# Interface mutations in a minibinder against a GntR-type domain

The target is the HTH gntR-type domain-containing protein from Catellatospora.

Target sequence: MPISPPYAANIIADIRRQIAAGELKSGDQLPSLPALREHYGCSLGSVRNALDRLKASGELTSHQGIGYFVP

Starting binder sequence: MSEEELKRRVRRARASPRAAEEFVEEARRRAREEGFSEDDVGTLAGSVRWGAGFGSFSENRIARLKRNPELYRLYLEILREIVRRGEQ

All structures and changes in binding described here are computed rather than measured.

## The binder's loop and the end of helix 3

For the variant combining Arg14 to Gln, Arg28 to His and Phe54 to Gln, predicted affinity falls relative to the starting binder, the first incumbent. Loop residue 14 loses its salt bridge to target Glu38, and residue 28 in helix 2 loses its bridge to target Glu23. In helix 3, Phe54 lies against target Pro31, Leu36, His39 and Tyr40, whereas polar Gln54 finds no lasting partner. Any of these losses could contribute.

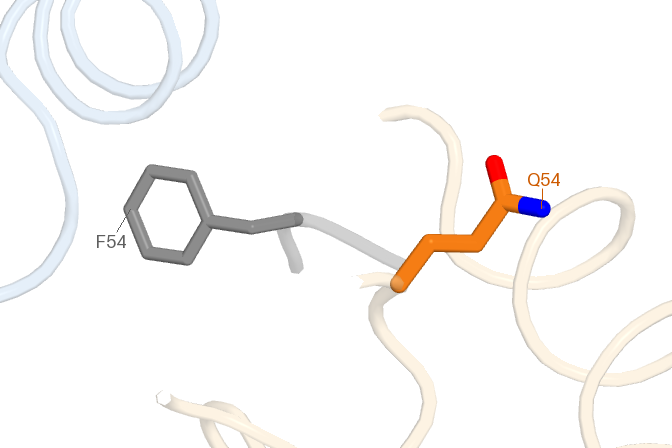
Phe54 to Gln, with the old binder overlaid on the new pose, the old side chain gray and the new orange; target residues, elsewhere blue, are too distant to draw. In every panel, a dashed line is a polar contact in that particular model; some don't hold up in repeat predictions, and the text doesn't count them.

Phe54 to Val with Arg61 to Met appears to improve predicted binding, and this variant becomes the incumbent. The smaller Val54 stays hydrophobic but meets target Ala35, Glu38 and His39. In helix 4, Met61 rests against target Asp28, giving up arginine's salt bridge to that residue and its hydrogen bond to the target's Glu23 backbone. Neither mutation can be credited alone.

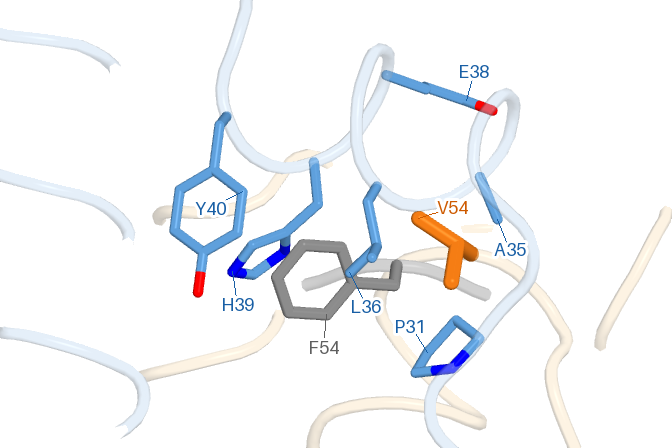
Phe54 to Val, with target Pro31, Ala35, Leu36, Glu38, His39 and Tyr40.

Introducing Arg14 to Phe lowers the binder's predicted affinity. The salt bridge to target Glu38 disappears and the ring makes no stable contact in its place, suggesting that this loop position benefits from a positive charge.

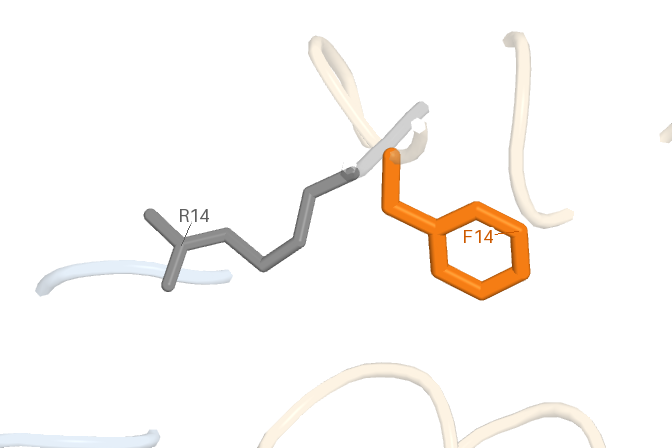
Arg14 to Phe, with the old binder overlaid on the new pose and no target residue near enough to draw.

## Helices 3 and 4, opposite target Glu23 and Asp28

The computed verdict on Arg49 to Asp is greatly reduced binding. Arg49, in helix 3, pairs with target Glu23 despite lying near the positive target Arg17. Aspartate might repel Glu23, but the variant cannot be placed reliably on the target.

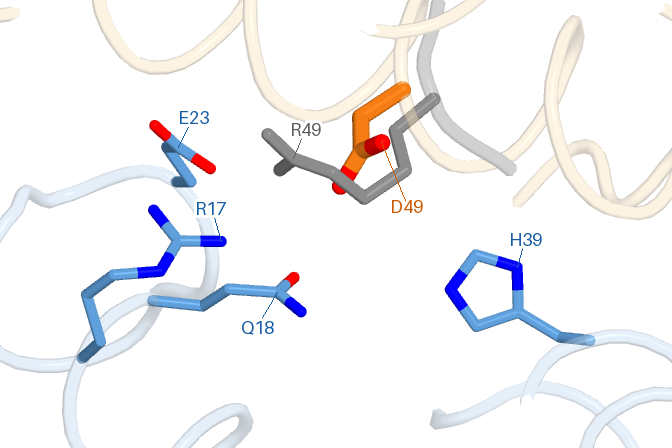
Arg49 to Asp, with target Arg17, Gln18, Glu23 and His39.

Arg49 to Val leaves the binder's modelled hold much looser than the incumbent's, again without a dependable binding geometry. Because a neutral side chain also fares badly, loss of arginine's reach and positive charge is a likelier common cause than repulsion.

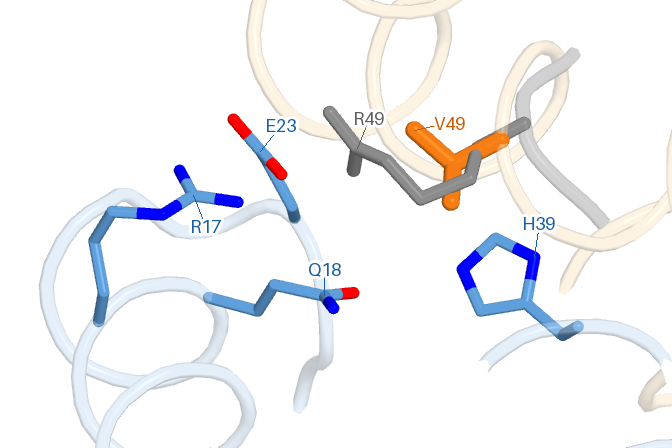
Arg49 to Val, with target Arg17, Gln18, Glu23 and His39.

For the Met61 to Asn variant, predicted affinity falls. Methionine's packing against target Asp28 gives way to a glancing contact with target Lys25, perhaps because asparagine is shorter. Farther away, binder Arg14 loses its salt bridge to target Glu38.

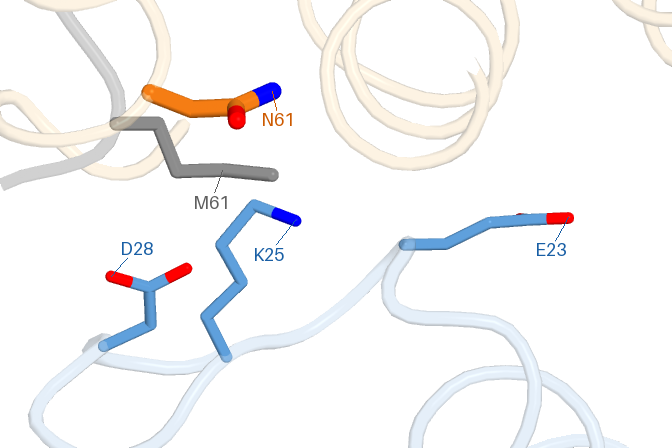
Met61 to Asn, with target Glu23, Lys25 and Asp28.

Lys7 to Arg with Gly42 to Lys appears to impair predicted binding severely. Position 7, in helix 1, has no persistent target contact in either form. Gly42, in helix 3, only grazes target Ala21, Gly22, Glu23 and Lys25. Lysine packs against the first two, but binder Asp39 loses its backbone hydrogen bond to Lys25, so the added bulk may disturb the fit.

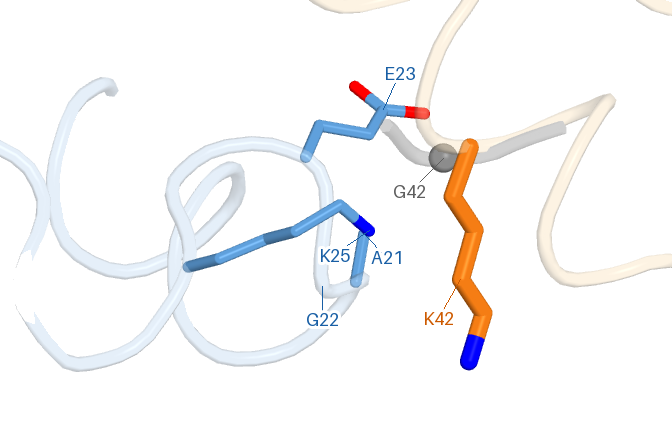
Gly42 to Lys, with target Ala21, Gly22, Glu23 and Lys25.

## Helix 2 and the patch around target Pro31

Introducing Arg28 to Tyr raises predicted affinity, and the mutation is carried forward. Arg28 forms a salt bridge with target Glu23 but sits close to target Arg17. Tyrosine hydrogen-bonds to Glu23 and packs against it, plausibly keeping a useful partner while relieving repulsion. Binder Trp50 also gains contacts with target Gln18.

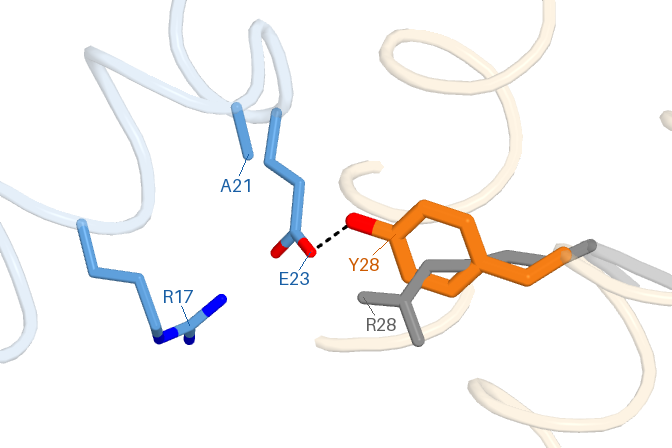
Arg28 to Tyr, with target Arg17, Ala21 and Glu23.

The computed verdict on Arg18 to Glu, Glu34 to Leu and Val54 to Phe together is improved binding, and all three enter the incumbent. Binder positions 18 and 34, in helix 2, have no lasting target contact before or after. The restored Phe54 trades target Ala35 and Glu38 for Pro31 and Leu36 while keeping His39. That more hydrophobic surface should suit an aromatic ring, although the ring's contribution is not isolated.

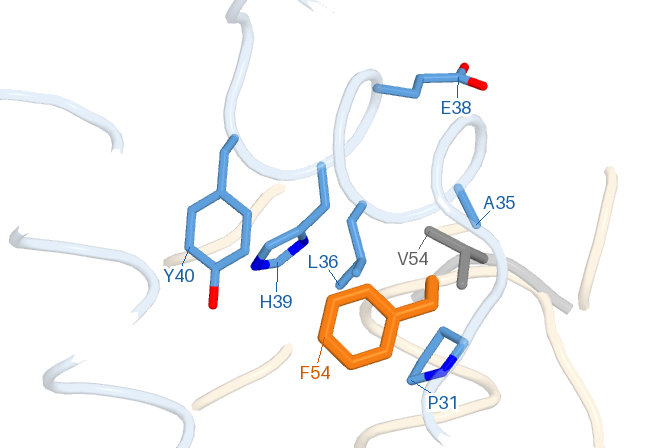
Val54 to Phe, with target Pro31, Ala35, Leu36, Glu38, His39 and Tyr40.

## Target Glu38 and the turn around target Gly22

Combining Lys7 to Arg, Arg14 to Phe and Gly42 to Lys leaves the modelled hold looser than the incumbent's. Phe14 still touches target Glu38 but cannot form a salt bridge, and Arg7 has no steady partner. Lys42 again meets target Ala21 and Gly22, while binder Asp39 loses its backbone hydrogen bond.

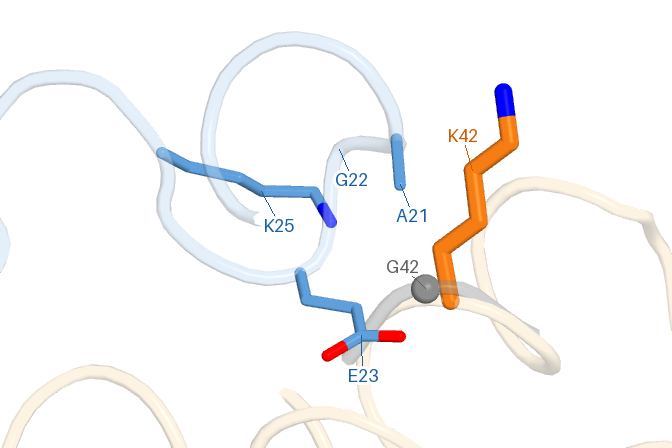
Gly42 to Lys in the triple variant, with target Ala21, Gly22, Glu23 and Lys25.

For the variant carrying Lys7 to Arg, Arg14 to Phe and Tyr28 to Arg, predicted affinity falls sharply. Arg7 remains unengaged, Phe14 loses target Glu38, and Arg28 replaces tyrosine's hydrogen bond to target Glu23 with a salt bridge. The result agrees with the single mutations that favor arginine at 14 and tyrosine at 28.

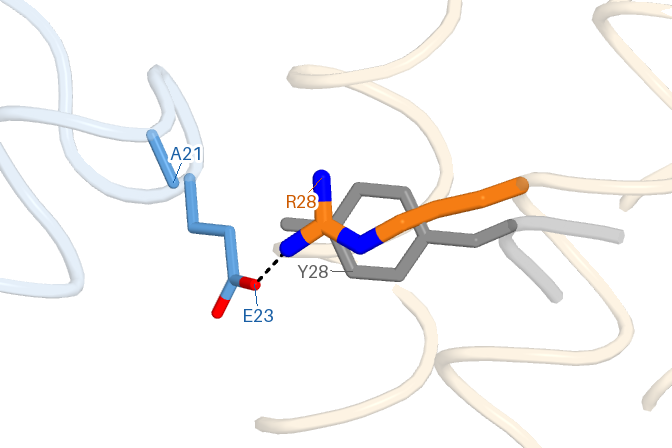
Tyr28 to Arg, with target Ala21 and Glu23.

Gly42 to Lys alone appears to impair predicted binding. New packing against target Ala21 and Gly22 once more comes with loss of the backbone hydrogen bond between binder Asp39 and target Lys25. This ties the exchange to position 42 and suggests that glycine lets helix 3 approach the target loop closely.

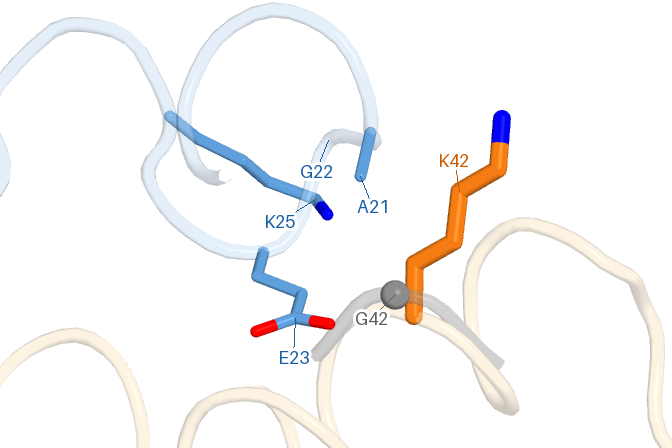
Gly42 to Lys alone, with target Ala21, Gly22, Glu23 and Lys25.

## The face of helix 3 and its neighbors

Introducing Gly46 to Met and Met61 to Tyr greatly lowers predicted affinity. In the incumbent, both positions lightly brush target Glu23, and Met61 also skims target Leu24 and Asp28. Larger side chains may crowd this loop, but the modelled complex is too uncertain to show that.

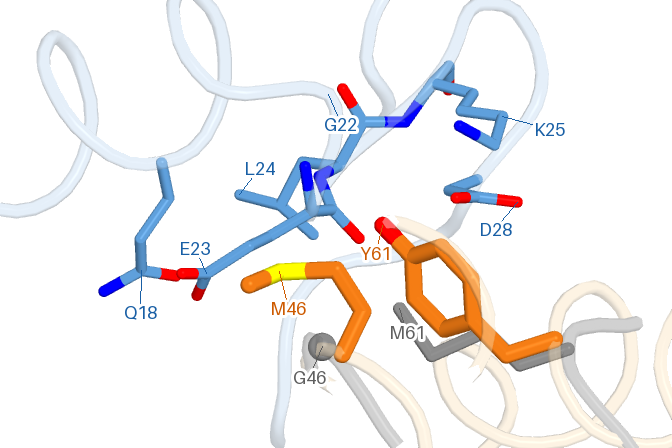
Gly46 to Met and Met61 to Tyr, overlaid on the earlier pose, with target residues including Glu23, Leu24 and Asp28.

The computed verdict on Arg14 to Tyr, Arg49 to Ser and Trp50 to Lys is greatly reduced binding. The mutations remove the charges that pair with target Glu38 and Glu23, along with the broad ring covering target Gln29, Leu30 and Pro31. No reliable arrangement emerges, and the share due to Trp50 is unresolved.

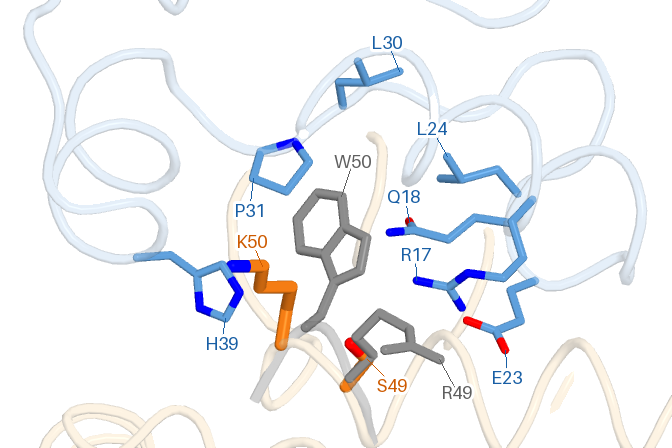
Arg49 to Ser and Trp50 to Lys, overlaid on the earlier pose, with target residues including Glu23, Leu30 and Pro31.

Together, Asp39 to Asn, Arg49 to Met and Phe54 to Leu leave the modelled hold much looser. Neutral residues cannot keep the salt bridges from Asp39 to target Lys25 and from Arg49 to target Glu23, and leucine offers less surface than phenylalanine. The new contacts are uncertain, and the earlier substitutions suggest that losing Arg49 could suffice.

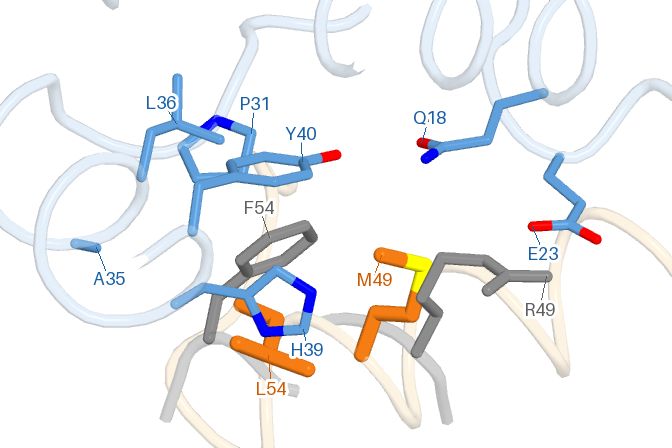
Arg49 to Met and Phe54 to Leu, overlaid on the earlier pose, with target residues including Glu23, Pro31, Leu36 and His39.

## Helix 2 and the preceding loop

For the variant with Val24 to Ile, Tyr28 to Met and Gly46 to Ala, predicted affinity falls steeply. All three positions border target Glu23 in the incumbent. Two gain bulk and the other loses its hydrogen-bonding hydroxyl, which may spoil the fit around that glutamate, though no trustworthy pose is available to check.

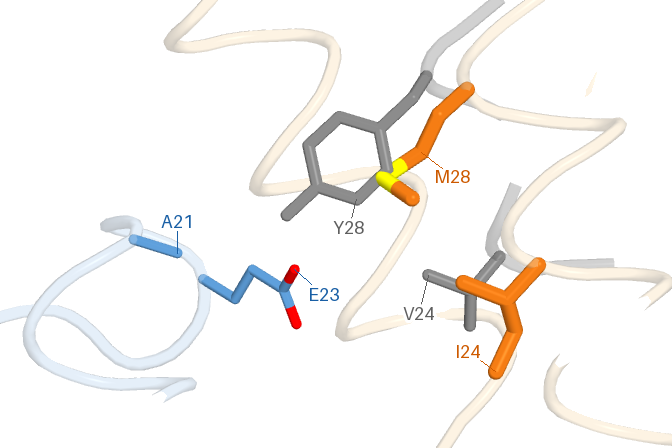
Val24 to Ile and Tyr28 to Met, with target Ala21 and Glu23.

Pro17 to Phe appears to impair predicted binding severely. Proline, in helix 2, rests on target His39, whereas phenylalanine finds no stable contact. Binder Gly53 also loses its backbone hydrogen bond to His39, and binder Phe54 leaves target Leu36, suggesting that compact proline helps seat this side of the interface.

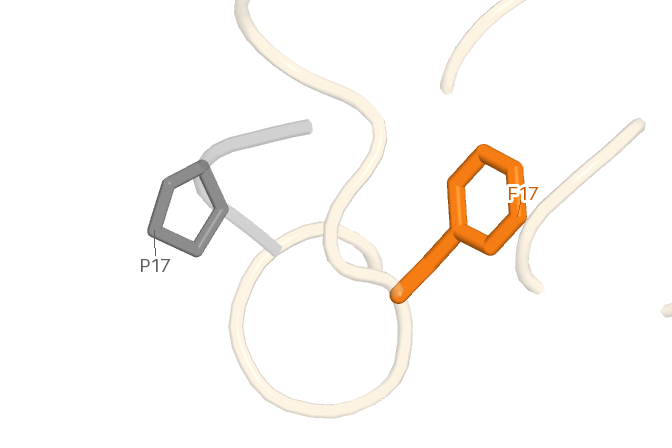
Pro17 to Phe, with the old binder overlaid on the new pose and no target residue near enough to draw.

Introducing Val24 to Glu greatly lowers predicted affinity. Valine only brushes target Glu23, while glutamate gains a salt bridge to target Arg17 but brings a negative charge beside Glu23. That repulsion, with the loss of binder Ala45's packing on Glu23, probably outweighs the new pairing.

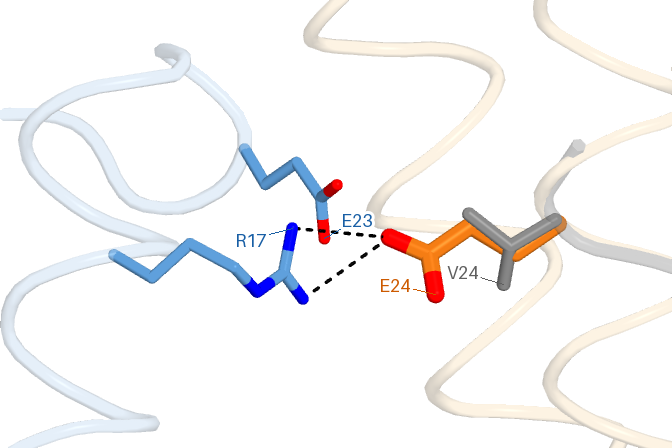
Val24 to Glu, with target Arg17 and Glu23.

The computed verdict on Arg14 to Phe with Gly42 to Lys is greatly reduced binding. Phe14 loses target Glu38, and Lys42 meets target Ala21 and Gly22. Binder Asp39 again loses its backbone hydrogen bond, and binder Tyr28 no longer packs against target Glu23. The contacts do not explain why the penalty is milder with Lys7 to Arg included, since that residue has no steady target partner.

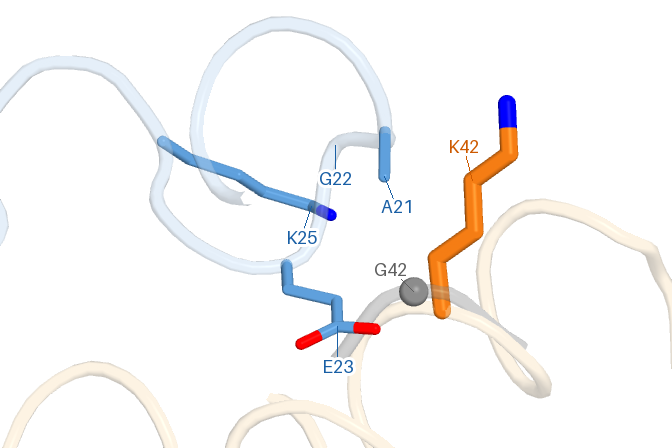
Gly42 to Lys in the double variant, with target Ala21, Gly22, Glu23 and Lys25.

## The whole interface

The best design carries Arg18 to Glu, Arg28 to Tyr, Glu34 to Leu and Arg61 to Met, with Phe54 restored. Its predicted binding is far better than that of the starting binder.

Final binder sequence: MSEEELKRRVRRARASPEAAEEFVEEAYRRARELGFSEDDVGTLAGSVRWGAGFGSFSENMIARLKRNPELYRLYLEILREIVRRGEQ

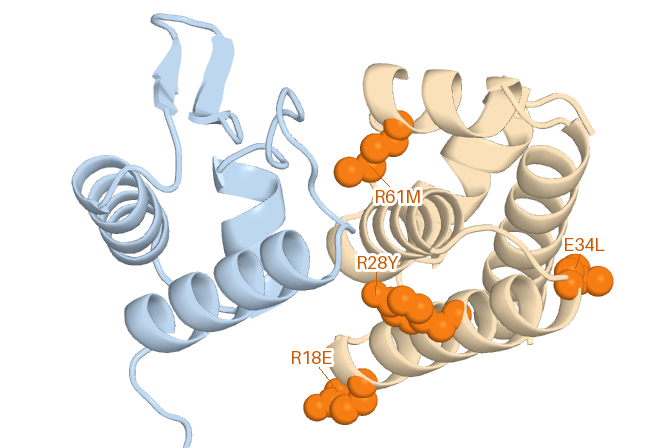
The final complex, with the target pale blue, the binder pale orange and side chains that differ from the start as orange spheres.

The predictions favor a binder that engages target Glu23 with a long, positive Arg49 and a neutral, hydrogen-bonding Tyr28. On one flank, binder Arg14 pairs with target Glu38, while compact Pro17 and the Gly53 backbone meet target His39. Binder Trp50 and Phe54 provide aromatic cover around target Pro31, and binder Asp39 and Arg64 complement the charges of target Lys25 and Asp28, although none of these four is tested alone.

The predictions disfavor replacing Arg14 or Arg49, placing an acid at binder position 24, a bulky ring at 17 or asparagine at 61. They also favor keeping glycine at 42 and, less certainly, at 46, where helix 3 seems to need room to approach the target.